A surface that mixes lysines and arginines with exposed hydrophobic side chains and an open strand edge poses a demanding chemical problem: a partner has to accommodate charge, cover nonpolar groups and satisfy backbone hydrogen bonds together. Such a site, on a bacterial DUF3140 domain-containing protein, was the target of a 69-residue minibinder. Every verdict on binding, like every structure, came from prediction rather than measurement.

Target sequence: MHLSPGDEADIRTEFARLANLTQAELRAWLKTPQSRKVGMVRKGESESVGRQSARRILAIRDTPVADLTDADYRHMKKVIGFHRRHLAQRPWGDVADTRWRWSLMNWAHDPLKR

Starting binder: MFDEEDFDRLLQEVAAIMQRHGMTPEEATERFLRELAARGATLDPADALEQRETLQRLAEERARRRGLR

Computed backbone of the complex, before any changes:
């Protein structure tokens, strides 16, 4: 383990704060054409990195805290980093139908959700 | 493997080149997509168009931070 229990708790807290789509909302989002239209696709893979992340987020949030692995914490850190970097890149104007927003939603964050 | 952080880093690298060399947004986008493909990843064409605006915004931010505006 490369993280202290305090580091892990900090990661869980920030992840929960930023990942503001519920499990039901994220599952519903993954069924939309908009979710499928955004994000880079790596050679040999069948869906975007963002959609792969959505599936990992669903699995992490279904996992009891005691059972979370180092790989799970690494992914939560990636999600936090993605949120912070991409929230800083908010386009000017109405963002409702932007690929910026749709990408964030694959990472379980809707910037329009209050 | 090439992940989302690497993608974002490449965008910053191309924006820096764009700002320093006066590259047009179209040229910067073409370079970004070529570099992305070299690393084994692709974007849908409509995503590529939106990245042109992102690159322009990032280059403008870099110019502002360097005191060029």

Each step mutated the working design, the best binder so far, and was judged against it. Residues belong to the binder unless assigned to the target.

The first step, E4Q, altered a first-helix glutamate that lay against target K78, F82 and W107. The calculation favored the mutation, and it was kept. Glutamine retained the aromatic contacts but left the lysine, while D3 gained a salt bridge to target R42. A neutral amide may have suited the aromatic patch better than a carboxylate.

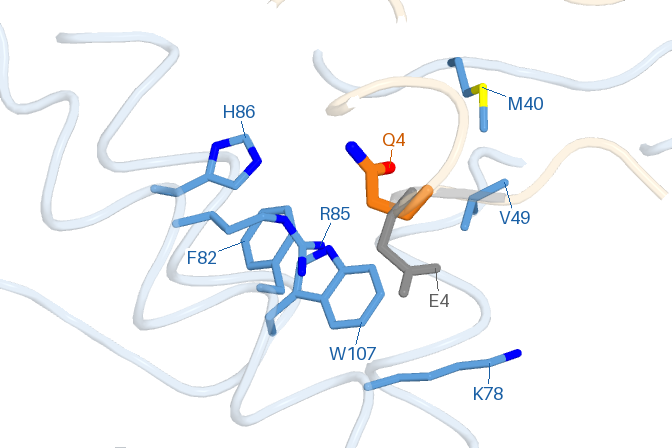
E4Q near target K78, F82 and W107, with the old side chain gray, the new one orange and target residues blue. Each close-up shows one of several predicted models, with close polar atoms joined by dashes; some don't hold up in repeat predictions, and the text doesn't count them.

Next, D8I replaced an aspartate that formed a salt bridge with target R85 and a hydrogen bond with target H86, while D44A replaced a loop aspartate paired with target R99. The combination was strongly disfavored. I8 merely rested on target R85, and A44 grazed target K37 and R99. Lost polar bonds probably contributed, though neither mutation was isolated.

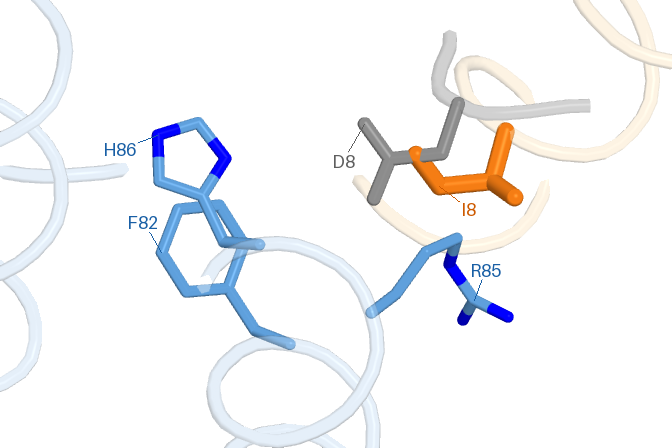
D8I beside target F82, R85 and H86.

D44V alone then changed the aspartate paired with target R99. The calculation disfavored it heavily and gave no reliable bound arrangement, leaving no contacts to explain why valine fared badly in this sequence.

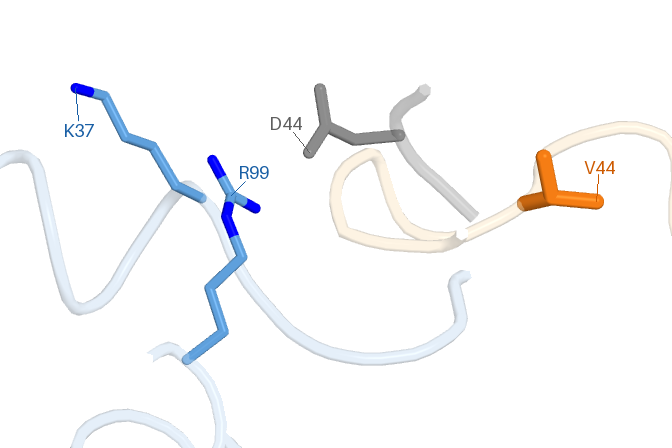
D44V laid onto the earlier pose, near target K37 and R99.

Another step combined D44V with M1D and Q4E, changing residues that contacted target R99, R42 and the F82/W107 patch, respectively. It was sharply disfavored, and the binder could not be placed with confidence. D44V had already produced that result alone, so little could be learned about its companions.

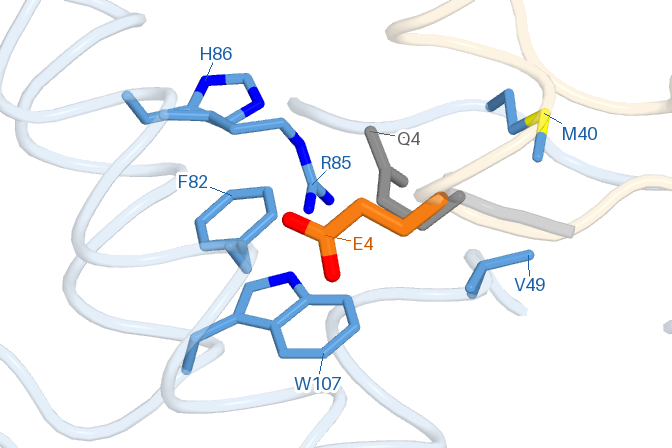
Q4E laid onto the earlier pose, near target F82 and W107.

G40E and T42S altered residues whose backbones bonded to target K43 and V41, while L58S shortened a leucine resting on target Q89. The calculation strongly disfavored the set and yielded no dependable complex. Losing glycine's flexibility or threonine's strand preference may have disturbed the backbone pairing.

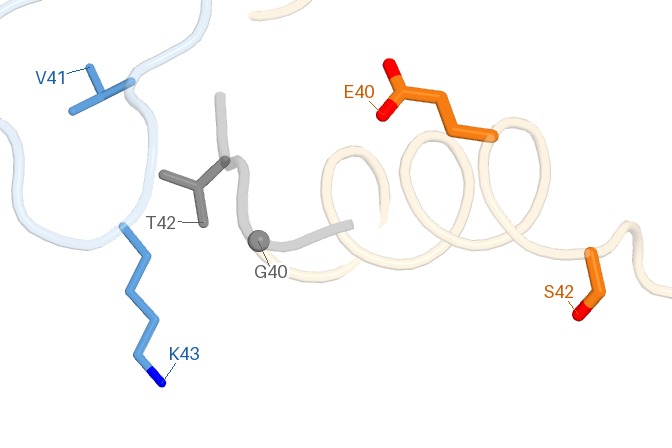
G40E and T42S laid onto the earlier pose, beside target V41 and K43.

In the third helix, T54K replaced a threonine that skimmed target Q89. The calculation was essentially indifferent, and threonine stayed. Lysine only brushed target H86, apparently exchanging one marginal contact for another.

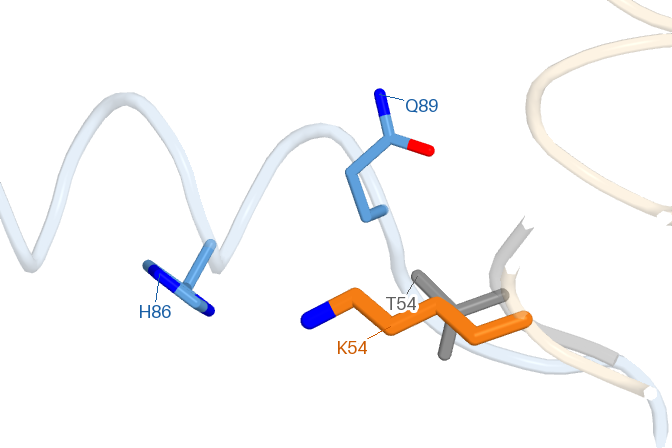
T54K near target H86 and Q89.

R39H and L49A changed residues with no stable target partner, and the accompanying D44S changed the aspartate paired with target R99. This set was favored and became the working design. H39 and A49 stayed clear of the target, and S44 only grazed target K37 and R99. The contacts did not explain the gain, but the salt bridge was evidently dispensable here.

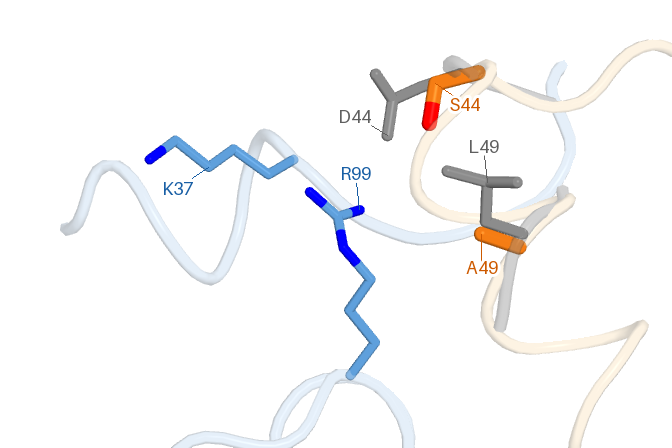
D44S and L49A, with target K37 and R99.

F2W and F7Y modified the phenylalanines lying against target M40. The calculation neither favored nor disfavored them, and they were not adopted. Y7 still met the methionine, as A41 now did, whereas W2 kept only its backbone bond to target R42. These shifts may have offset one another.

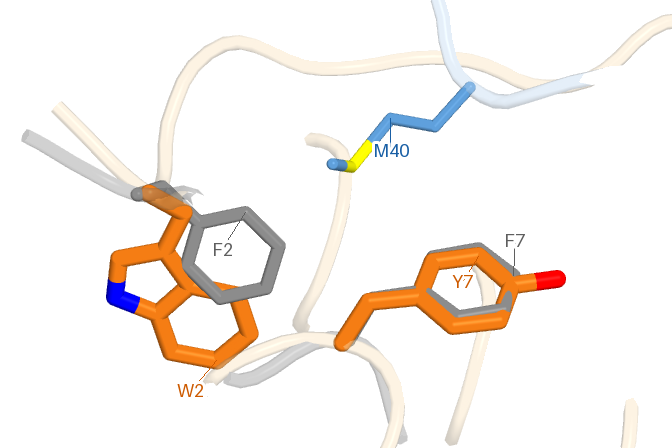
F2W and F7Y around target M40.

F2Y, at that same methionine contact, came with D47Y, which replaced an aspartate that touched target V38, bonded to the backbone of target G39 and paired with target R99. The variant was disfavored. Y2 preserved its predecessor's contacts, while Y47 lay against its former partners and hydrogen-bonded to target S103. Losing the aspartate's salt bridge and backbone bond was the likelier cost.

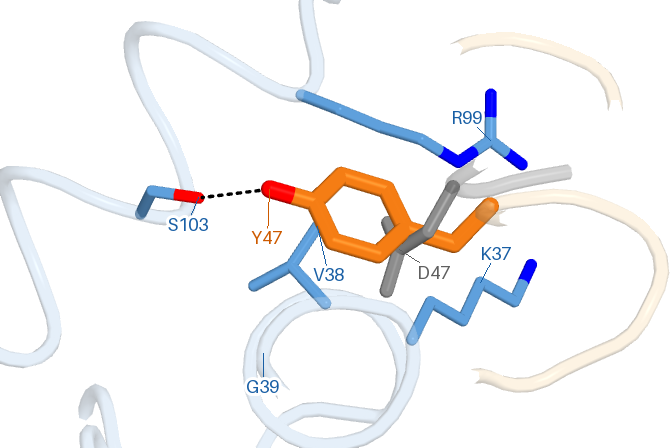
D47Y among target V38, G39, R99 and S103.

P45G replaced a proline that began the third helix and had no lasting target contact. The calculation disfavored it. Glycine found no partner either, suggesting an indirect effect such as a looser helix start.

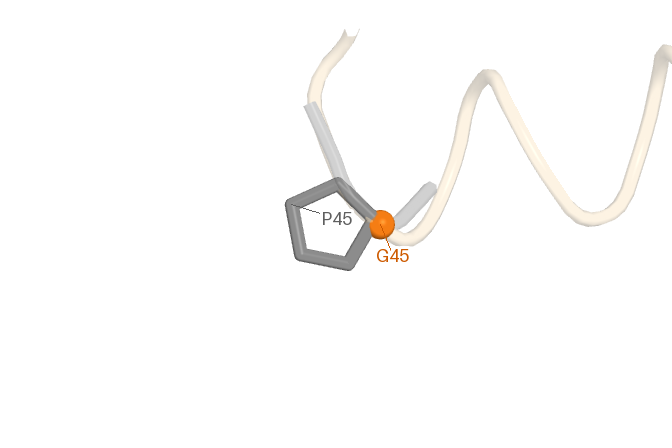
P45G, with no target residue near enough to draw.

Q4M, at target F82 and W107, was combined with the reversion H39R, away from the interface, and D47T, at target V38, G39 and R99. Together they were heavily disfavored. M4 additionally reached target M40 and V49, and T47 bonded to the backbone of target K37 and G39. The added packing may have failed to offset the lost salt bridge, although the mutations were not separated.

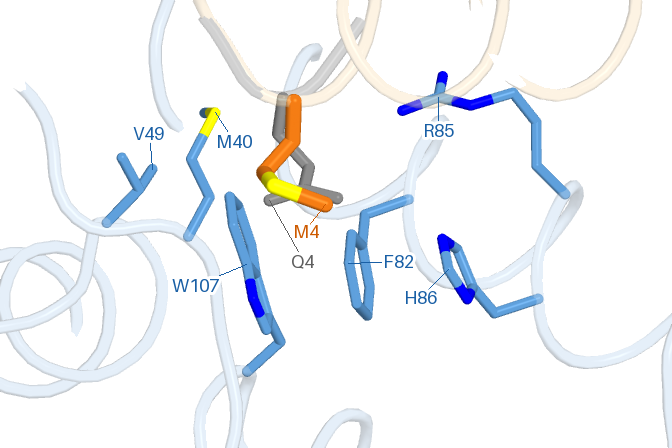
Q4M among target M40, V49, F82 and W107.

F7W and D47W placed tryptophans where phenylalanine had met target M40 and aspartate had engaged target V38, G39 and R99. The calculation disfavored them by a wide margin, with no trustworthy placement of the binder. Excess bulk and lost charge pairing were both plausible causes.

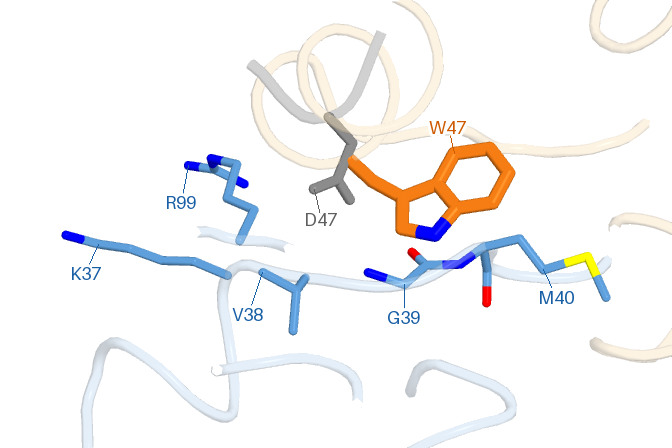
D47W laid onto the earlier pose, near target V38, G39 and R99.

M1P and A46D changed residues resting on target R42 and R99, respectively, while I17E changed one without a steady partner. This step was disfavored. D46 formed a salt bridge with target R99, but P1 disengaged and R57 lost its bond to the backbone of target Q89. Those losses may have outweighed the new charge pair.

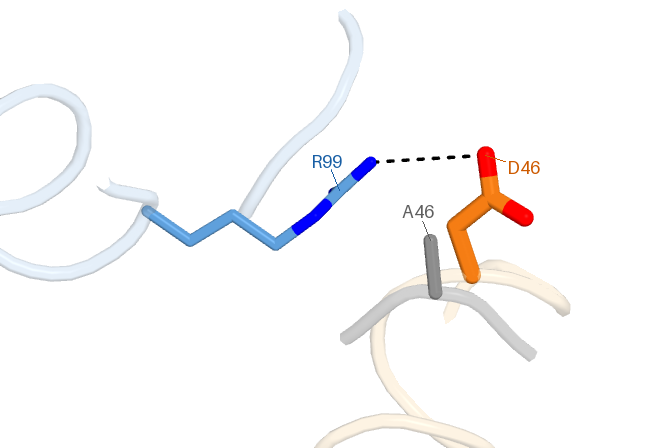
A46D beside target R99.

Q12Y replaced a glutamine that brushed target Q89, and D47M replaced the aspartate at target V38, G39 and R99. The calculation disfavored the pair. Y12 gained a hydrogen bond to target Q89, but M47 offered only packing against target V38 and R99, again suggesting that the aspartate's polar bonds mattered.

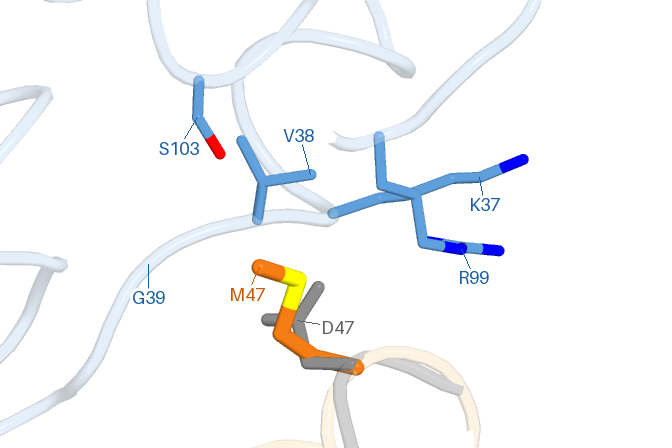
D47M near target V38, G39 and R99.

E5G, F7W and A41W altered residues that, respectively, grazed target R85 and lay against target M40 and R42. The result was strongly disfavored, and its binding geometry was uncertain. Glycine could have weakened the first helix, or the tryptophans could have crowded the target strand.

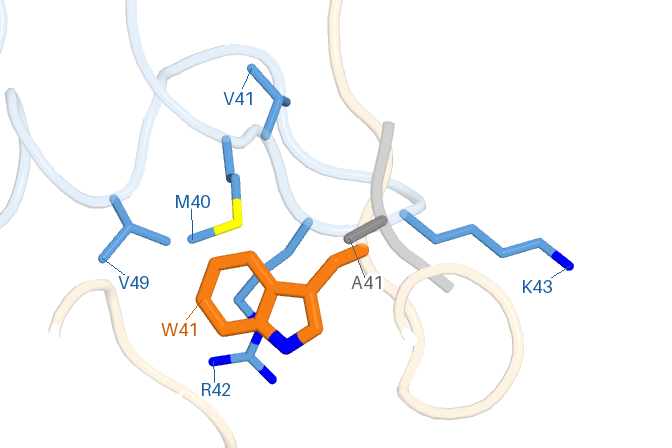
A41W laid onto the earlier pose, near target M40, V41, R42 and K43.

A46D, at the alanine touching target R99, was then tried with M18A and R62E, at positions lacking stable target contacts. The calculation disfavored this combination. Once more D46 paired with the arginine while R57 released the backbone of target Q89. The recurrence suggested a trade between these bonds, though effects on the binder's fold remained possible.

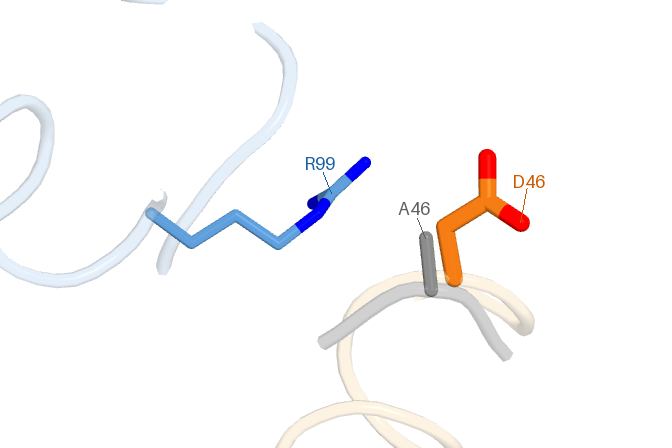
A46D with target R99.

S44V replaced the serine that skimmed target K37 and R99, and E53F replaced a glutamate with no regular partner. The pair was favored and carried forward. V44 nestled against target K37 and V38 and formed a backbone hydrogen bond with target G39, while L43 shifted from target M40 to G39. F53 only brushed target R99. A closer loop fit probably helped, but valine had fared very badly before R39H, L49A and E53F were present, so its effect appeared to depend on context.

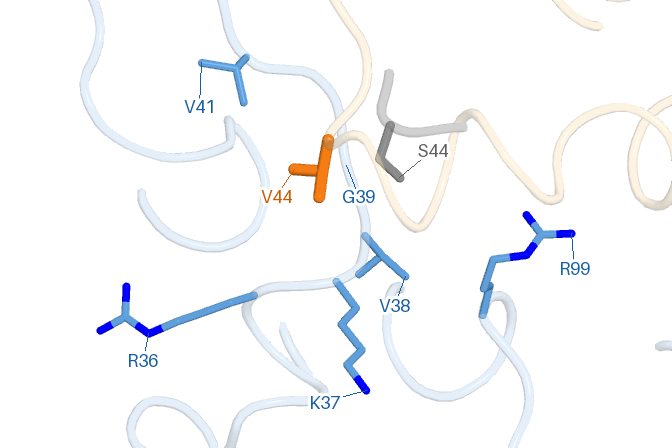
S44V beside target K37, V38, G39 and R99.

D3P replaced the loop aspartate that formed a salt bridge with target K78. The calculation strongly disfavored it and produced no credible docking. Proline removed the charge and restricted the backbone, and either could have been responsible.

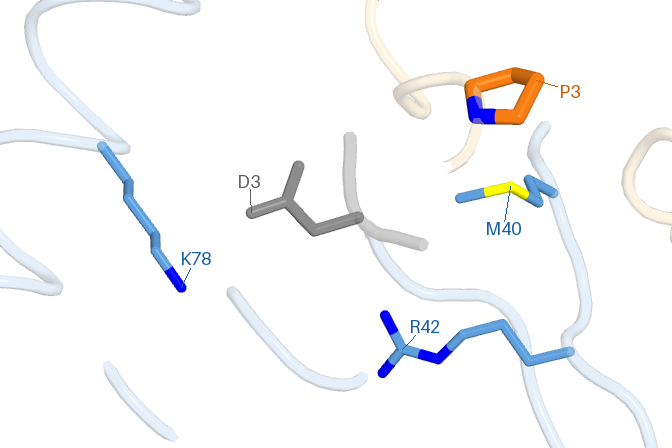
D3P laid onto the earlier pose, near target M40, R42 and K78.

The best design overall carried E4Q, R39H, D44V, L49A and E53F. The calculation favored it greatly over the start and modelled its interface with confidence.

Final binder: MFDQEDFDRLLQEVAAIMQRHGMTPEEATERFLRELAAHGATLVPADAAEQRFTLQRLAEERARRRGLR

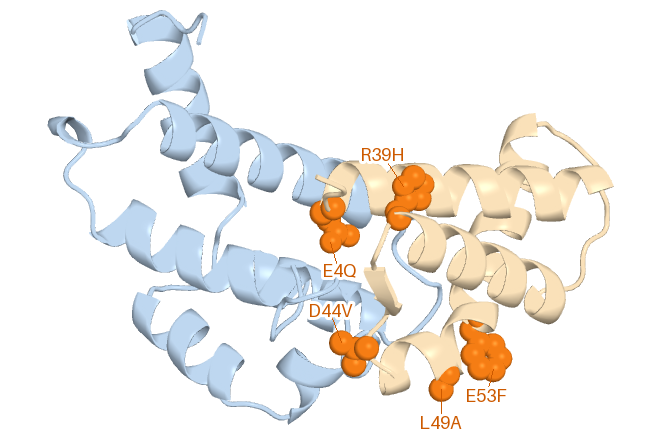
The final complex, with the target pale blue, the binder pale orange and side chains differing from the start as orange spheres.

Overall, the predictions favored aspartates facing particular basic residues: D3 at target K78, D8 at target R85 and H86, and D47 at target R99 and the G39 backbone. Every variant that replaced one was disfavored, although only D3 was changed alone. The preferred interface also had neutral Q4 against target F82 and W107, aromatic residues at positions 2 and 7 near target M40, and R57 reaching the backbone of target Q89. G40, a small A41 and T42 followed the target strand, and V44 extended the backbone pairing in the final sequence context. The predictions weighed against variants with bulky residues at 41 or 47, proline at 3, glycine at 45 or an extra aspartate at 46, and generally favored preserving the central polar bonds over exchanging them for more packing.